Antibody Fv substitutions against an NlpC/P60 domain-containing protein

Target, an NlpC/P60 domain-containing protein from Arcobacteraceae (residues unprefixed): MISRFIGIPFVSKGRTFRGCDCYGLVKLYYKEVLNIEIPETVITAEQPRRTFANYLNEISKNWTSTVPSKNAVVAMAVNAEHPTLITHFAVMIDDKRFIDTRENMSSYLTSINDEKIKNQIKGFYKWQH

Starting Fv (heavy chain H:, light chain L:, each numbered sequentially): VH: QVQLVQSGAEVKKPGASVKVSCRASGYTFTEYYIHWVRQAPGQGLEWMGWSNPYSGNTNYTQKFQGRVTLTTDTSINTAYMELSRLRPDDTAVYYCARFVTGEEGLLGFDPWGQGTLVTVSS VL: QSVLTQPPSASGSPGQSVTISCTGTSNFDISNLDVSWYQHHPGKAPKLMIYEDSKRPSGVPDRFSGSKSGNTASLTVSGLQAEDEADYYCNSIGEHNKFVFGGGTKLTVL

This is the structural model for those sequences.
């Protein structure tokens, strides 16, 4: 099943296997793998402060901080102009690897130890309902 | 009938370049990546890389760094693999293949082209 | 060599079952990845036989079955027929959407 989430084109606000953004990828994974409907909210690189506020609200309601583990959501700060704001999300497939997507790319598999990515990772979260 | 039809066999000298074409039909060319896989005599299948016809993005193994160029021409539904600075150990059959991702769950290389033999000899 | 290890050969008599293994190395764990299997007759294009560890595409006989346990995937060919004599490759996706094939297994029908 993991191959279904690889190679999906990046589409801002996209929510389908024909195109998704980072939050769309997480929602697709949770629906298809876990049968969990994650609430819709504004998560976008174009509105970093709003995205960060929505992130804080969502984790306070529905998620618990955890260690890197299968199905955990990876929370990342990826914007050089806003280096303290968590605005990007991905999903773990085991205790070392996660599926990510970025603008101008398709979804791909990477490691929490990747030198280009590891300093962007700020936390891991597990659904609590 | 989804098909990939490749260009014909090539004989090259060491140091030359080869450009293999792969013409797609029977599906929307820009919706799927085209991959390139080769098999040298007595060896297994070796993945070389992919190209995305929609974006023009490519990826390939580090083994072919600086020698492989993967391109597409969407006006004629054709993918190309160009390999430069050929060596005798580049002698192989070169395949193109479509990688299928879909809501119906078929996730693999399907179809494959018929293969193109490239022989590199002095 | 490949991060997916297959035996170089396997054999069986008509009507028997043969199982071909594909094991990830210490640096390439396949337990949570999808494994596909390809049949390759010399002079022909490879053919997809199994995807997502155990699923068959339309047109592949049910005597071909796939499974995975931990870091090892398996292809089983039951009711072995002469036409099954071919090379068999496992395949998986790695980091940054790079693919890898196993070294291949030559299946001989005796």
């Amino acid at each position: 099943m993991i191959s279904r989430f690889i190679g999906i084109p990046f589409v801002s606000k996209g929510r389908t296997f024909r195109g998704c953004d980072c939050y769309g990828l997480v929602k697709l994974y949770y629906k298809e793998v876990l049968n969990i409907e994650i609430p819709e909210t504004v998560i976008t690189a174009e509105q970093p402060r709003r995205t960060f506020a929505n992130y804080l609200n969502e984790i306070s309601k529905n998620w618990t901080s955890t260690v890197p583990s299968k199905n955990a959501v990876v929370a990342m700060a990826v914007n050089a102009e806003h280096p303290t704001l968590i605005t990007h999300f991905a999903v773990m497939i085991d205790d070392k690897r996660f599926i990510d997507t970025r603008e101008n790319m398709s979804s791909y598999l990477t490691s929490i130890n990747d030198e280009k990515i590891k300093n962007q990772i700020k936390g891991f979260y597990k659904w609590q309902h | 009938q989804v098909q990939l039809v490749q260009s014909g066999a090539e004989v090259k000298k060491p140091g030359a370049s080869v450009k293999v074409s792969c013409r797609a039909s029977g599906y929307t060319f820009t919706e799927y990546y085209i991959h390139w896989v080769r098999q040298a005599p007595g060896q297994g299948l070796e993945w070389m890389g992919w190209s995305n016809p929609y974006s023009g993005n490519t990826n390939y193994t580090q083994k072919f760094q600086g020698r492989v160029t993967l391109t597409t021409d969407t006006s004629i539904n054709t993918a190309y693999m160009e390999l430069s600075r050929l060596r005798p150990d580049d002698t192989a059959v070169y395949y193109c293949a479509r990688f299928v991702t879909g809501e119906e769950g078929l996730l693999g290389f399907d179809p494959w082209g018929q293969g193109t033999l490239v022989t590199v000899s002095s | 060599q490949s991060v997916l290890t297959q035996p170089p050969s396997a054999s069986g008599s008509p009507g028997q079952s043969v199982t071909i293994s594909c094991t990830g190395t210490s640096n390439f764990d396949i337990s949570n990845l999808d494994v596909s299997w390809y049949q390759h007759h010399p002079g022909k294009a490879p053919k997809l036989m199994i995807y997502e560890d155990s699923k068959r595409p339309s047109g592949v006989p049910d005597r071909f079955s796939g499974s995975k346990s931990g870091n090892t995937a398996s292809l089983t060919v039951s009711g072995l027929q002469a036409e099954d004599e071919a090379d068999y490759y496992c395949n998986s996706i790695g980091e940054h959407n790079k693919f890898v094939f196993g070294g291949g297994t030559k299946l001989t029908v005796l």

All structures and effects described here come from computational prediction, not measurement.

1. With leucine in place of L:Glu95 in CDR-L3, predicted affinity increases greatly over the starting design. Glutamate rests against Thr110 alone, whereas leucine also packs against Arg97 and Leu109, and L:Asn97 gains a hydrogen bond to the Leu109 backbone. A nonpolar side chain probably suits the carbon-rich parts of these strand residues. This candidate becomes the reference, the best design so far, on which further substitutions are made.

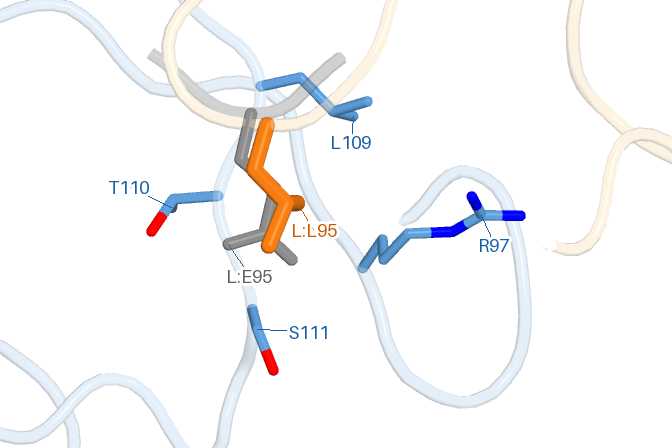
Leucine in place of L:Glu95 beside Arg97, Leu109, Thr110 and Ser111, with the old side chain gray, the new one orange and target residues blue. Throughout, dashed lines are the polar contacts of just the one model drawn; the text follows the consensus of the predictions, so the two can differ.

2. Asparagine in place of H:Thr101 and isoleucine in place of H:Glu104, both in CDR-H3, give a better predicted binder. Threonine only grazes Ser3 and Ile6, while asparagine hydrogen-bonds to the Ile6 backbone. Neither residue at H:104 makes a stable contact, so the new bond is the likelier cause, though it is not tested alone. Both substitutions are kept.

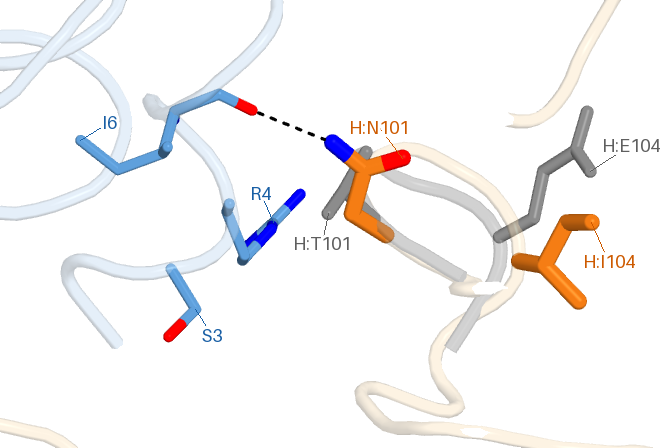
Asparagine in place of H:Thr101 and isoleucine in place of H:Glu104, with Ser3, Arg4 and Ile6.

3. With glutamate in place of L:Asp34 (CDR-L1) and leucine in place of L:Ile93 (CDR-L3), computed binding goes down sharply. Glutamate preserves the hydrogen bonds to the target's N-terminus but stops packing on Ser3. Leucine keeps the Ile6 contact and adds Leu109. Elsewhere, H:Leu107 loses Arg4, L:Leu33 loses Arg97, and L:Asn97 loses its bond to Leu109, suggesting that the reshaped side chains disturb the wider fit. The reference stands.

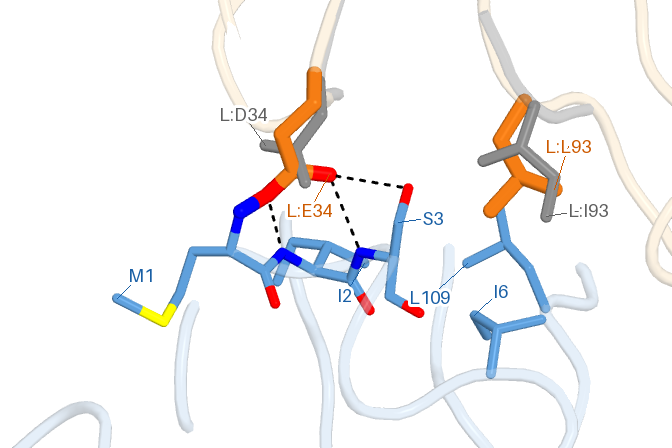
Glutamate in place of L:Asp34 and leucine in place of L:Ile93, with Met1, Ile2, Ser3, Ile6 and Leu109.

4. Methionine in place of H:Asn101, combined with tyrosine in place of L:Gly94 in CDR-L3, is predicted to be harmful. Methionine packs on Ile6 but its side chain cannot donate the hydrogen bond that asparagine makes. Tyrosine, like glycine, hardly reaches Leu109, and the L:Asn97 bond to Leu109 disappears. Lost polar contacts may explain the decline. Neither substitution is kept.

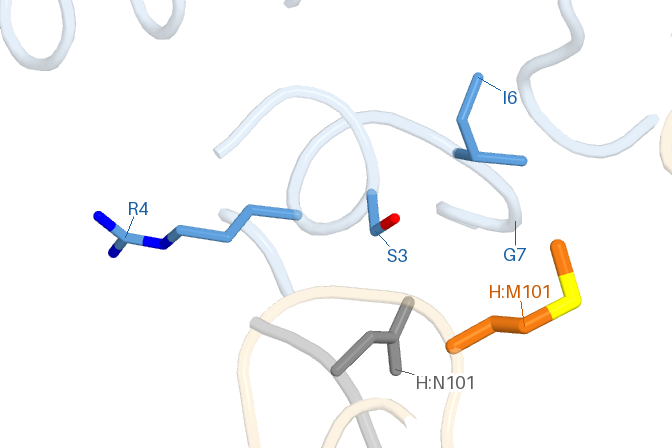
Methionine in place of H:Asn101, with Ser3, Arg4, Ile6 and Gly7.

5. Aspartate in place of L:Glu52 (CDR-L2) together with arginine in place of L:Gly94 is predicted to be helpful. Glutamate merely brushes Met1 and Arg4, whereas the shorter aspartate hydrogen-bonds to the Met1 backbone and forms a salt bridge with Arg4. The backbones of H:Gly102 and H:Glu103 also bond to Arg4, and H:Glu31 pairs with Arg18. Arginine remains marginal to Leu109, so better placement of the carboxylate is a plausible, unisolated cause. This is the new reference.

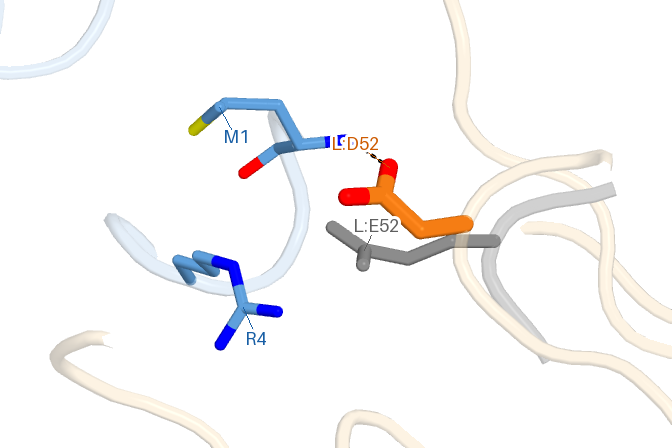
Aspartate in place of L:Glu52, with Met1 and Arg4.

6. With lysine in place of H:Gly102, asparagine in place of H:Gly105 and tyrosine in place of L:His96, computed binding goes up. Tyrosine retains the backbone pairing with Leu109, packs against Tyr108 and Thr110, and hydrogen-bonds to Asp114. The CDR-H3 changes look unfavorable: both positions lose their backbone bonds to Arg4, and lysine sits near the similarly charged Arg18. The larger aromatic ring may outweigh these costs. All three substitutions are carried forward.

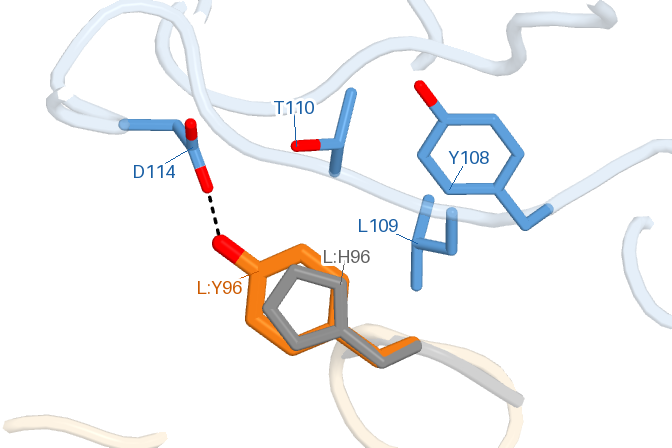
Tyrosine in place of L:His96, with Tyr108, Leu109, Thr110 and Asp114.

7. Threonine in place of H:Asn101, glutamate in place of L:Leu95 and histidine in place of L:Tyr96 make a much poorer predicted binder. These reversions remove the H:101 bonds to the Ser3 and Ile6 backbone, reduce L:95 packing to Leu109 alone, and leave L:96 with only its backbone pairing. Both CDR3 loops appear to loosen at once. The reference is unchanged.

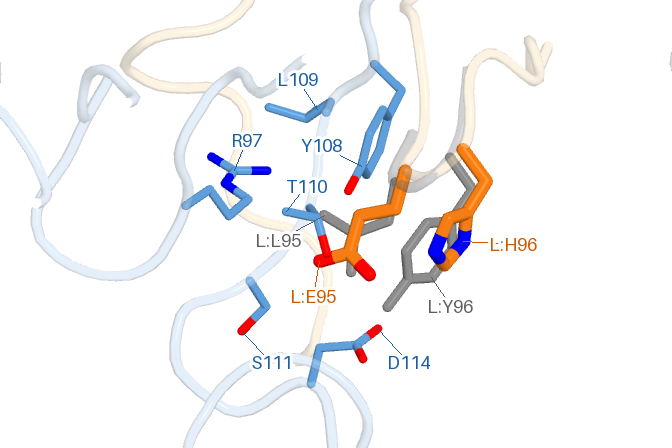
Histidine in place of L:Tyr96 and glutamate in place of L:Leu95, with Arg97, Tyr108, Leu109, Thr110, Ser111 and Asp114.

8. With glutamine in place of L:Asp34 and phenylalanine in place of the framework residue L:Tyr51, predicted affinity decreases. Glutamine bonds to the Met1 and Ile2 backbone but gives up aspartate's contacts with Ser3, while phenylalanine loses only a glancing contact with Arg4. Taken with candidate 3, this suggests that a short carboxylate best fits the start of the target's helix, where backbone NH groups are exposed. The pair is discarded.

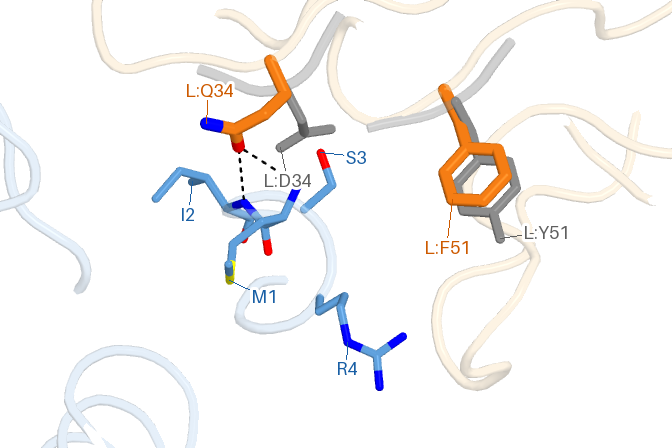
Glutamine in place of L:Asp34 and phenylalanine in place of L:Tyr51, with Met1, Ile2, Ser3 and Arg4.

9. Tyrosine in place of H:Glu31 in CDR-H1 is predicted to be harmless, with no clear gain. The salt bridge with Arg18 gives way to a faint contact, implying that this pairing contributes little, perhaps because water competes for both charges. The reference keeps glutamate.

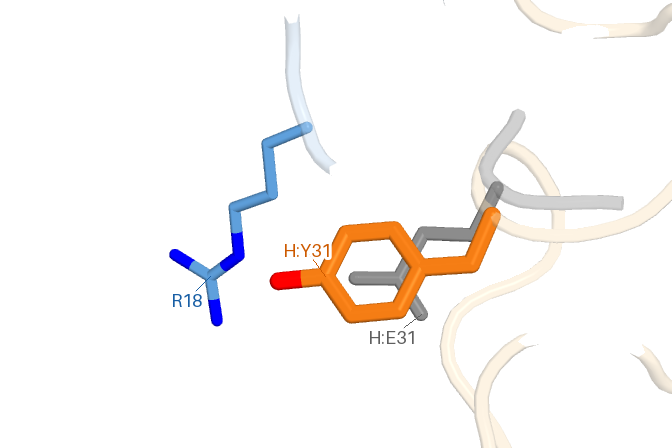
Tyrosine in place of H:Glu31, with Arg18.

10. With leucine in place of H:Asn101 and alanine in place of L:Asp52, computed binding goes down steeply. Leucine packs on Ile6 and alanine on Met1, but the hydrogen bonds from both positions to the target backbone vanish. H:Phe99 also leaves Ser3, and the Arg18 salt bridge breaks. As in candidate 4, nonpolar contact seems a poor replacement for hydrogen bonding here. Neither change is adopted.

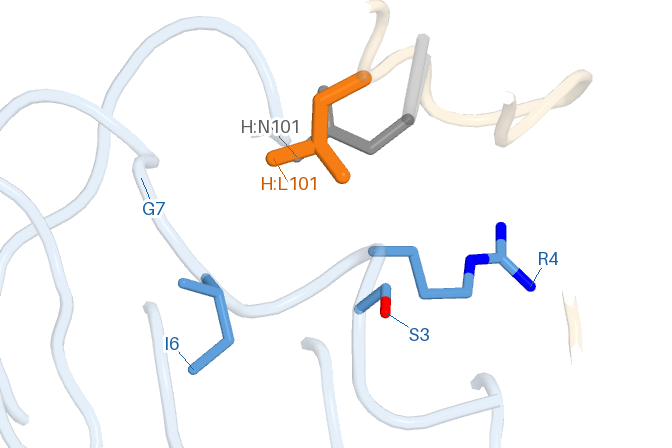
Leucine in place of H:Asn101, with Ser3, Arg4, Ile6 and Gly7.

11. Glutamate in place of L:Leu95 and histidine in place of L:Tyr96 yield a poorer predicted binder. Glutamate contacts only Thr110. Histidine keeps the bonds to Leu109 and Asp114 but lacks tyrosine's packing on Tyr108 and Thr110, pointing to lost packing as the cost. The decline is milder than in candidate 7, which differs only by threonine at H:101, so asparagine there appears valuable in itself. The reference stays.

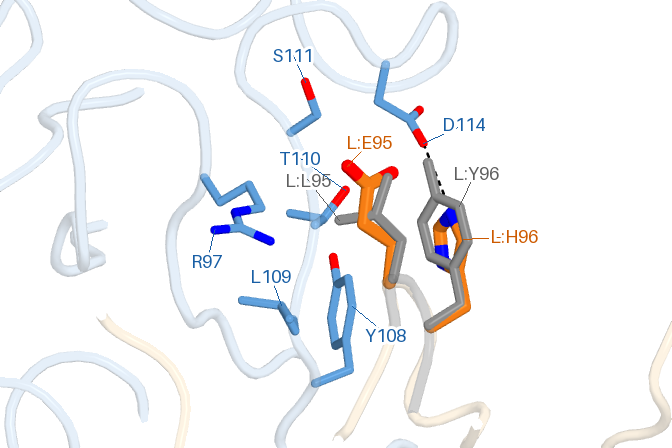
Histidine in place of L:Tyr96 and glutamate in place of L:Leu95, with Arg97, Tyr108, Leu109, Thr110, Ser111 and Asp114.

12. Glutamine in place of H:Leu107 in CDR-H3 leaves predicted affinity about the same. Leucine packs on Ser3 and Arg4, whereas glutamine only skims these and Met1. New packing of H:Asn101 on Ser3 and L:Asp34 on Ile2 may compensate, although L:Asp34 stops packing on Ser3. Leucine is retained.

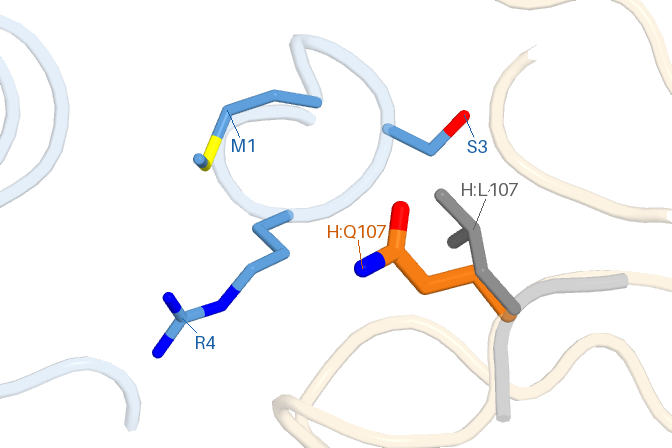
Glutamine in place of H:Leu107, with Met1, Ser3 and Arg4.

13. Glutamate in place of L:Asp29 (CDR-L1) with isoleucine in place of L:Phe99 (CDR-L3) is predicted to be very harmful. In the reference, L:Asp29 bonds through its backbone to Arg97 and lies near the negative Asp94, while L:Phe99 packs on Ile6. The candidate has no reliably modelled complex, so charge repulsion and loss of aromatic packing remain conjectures. It is set aside.

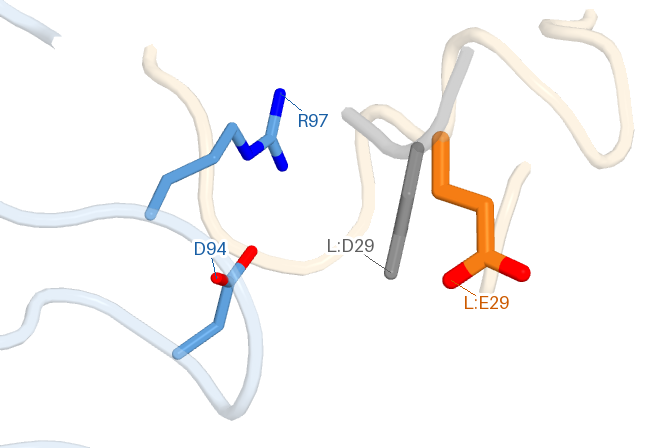
Glutamate in place of L:Asp29, laid onto the reference pose, with Asp94 and Arg97.

14. With valine in place of L:Asn32, glutamate in place of L:Ile93 and tyrosine in place of L:Leu95, predicted affinity decreases greatly. The placement of this Fv is uncertain, so the cause cannot be traced. Valine cannot reproduce asparagine's side-chain hydrogen bonding near Lys70, glutamate puts a charge where isoleucine meets Ile6, and tyrosine may crowd leucine's site. None is kept.

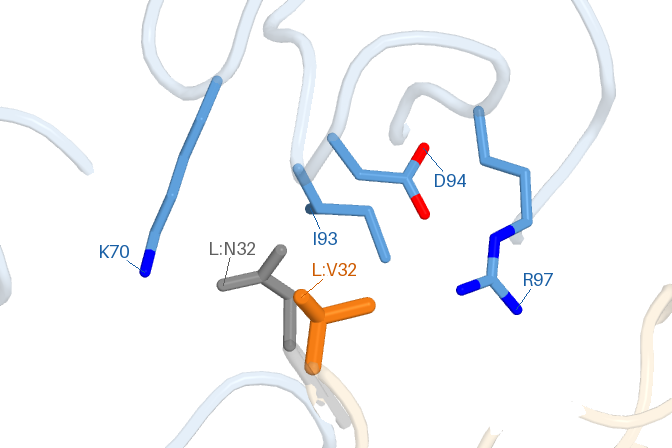
Valine in place of L:Asn32, with target residues Lys70, Ile93, Asp94 and Arg97.

15. Serine in place of H:Glu103, arginine in place of L:Tyr96 and valine in place of L:Asn97 produce a far poorer predicted binder. Again, no dependable binding arrangement emerges. In the reference, the H:Glu103 backbone bonds to Arg4, L:Tyr96 packs on Tyr108 and Thr110, and L:Asn97 bonds to the Ser107 and Leu109 backbone. Disrupted contact with this strand is a possible explanation. The reference stands.

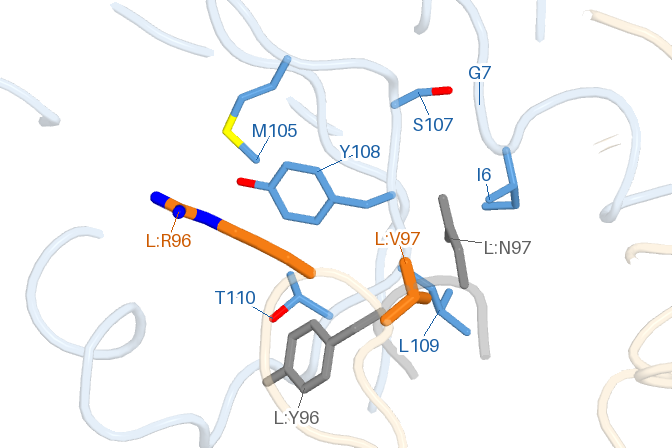
Arginine in place of L:Tyr96 and valine in place of L:Asn97, with Ile6, Gly7, Met105, Ser107, Tyr108, Leu109 and Thr110.

The best design overall is candidate 6, which accumulates the substitutions of candidates 1, 2, 5 and 6. It has a confidently modelled interface and is a far better predicted binder than the starting Fv.

Final sequence: VH: QVQLVQSGAEVKKPGASVKVSCRASGYTFTEYYIHWVRQAPGQGLEWMGWSNPYSGNTNYTQKFQGRVTLTTDTSINTAYMELSRLRPDDTAVYYCARFVNKEINLLGFDPWGQGTLVTVSS VL: QSVLTQPPSASGSPGQSVTISCTGTSNFDISNLDVSWYQHHPGKAPKLMIYDDSKRPSGVPDRFSGSKSGNTASLTVSGLQAEDEADYYCNSIRLYNKFVFGGGTKLTVL

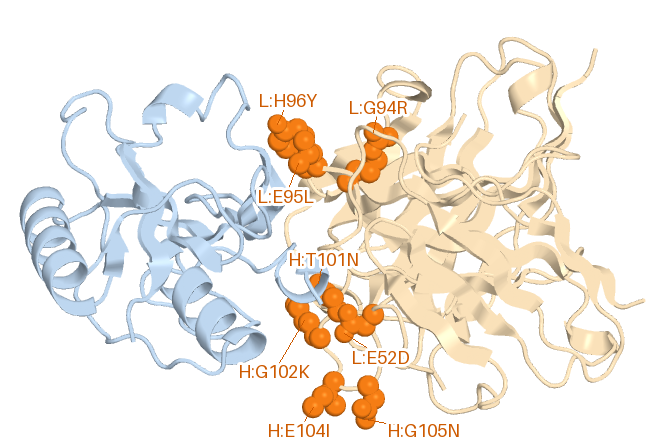
The final complex, with the target pale blue, the binder pale orange and side chains that differ from the start as orange spheres.

The predictions favor a binder that engages two surfaces. Along the target's Ser107–Thr110 strand and nearby Arg97, they favor leucine at L:95, the clearest single gain, alongside tyrosine at L:96 and a hydrogen-bonding asparagine at L:97. Around Met1–Ile6, they favor short polar side chains that bond to the target backbone: aspartates at L:34 and L:52 and asparagine at H:101, with L:Ile93 and L:Phe99 packing on Ile6. H:31 and H:107 each tolerate the replacement tried. The predictions disfavor glutamate at L:95 and, on evidence from combined substitutions, longer side chains at L:34 and nonpolar ones at H:101 or L:52.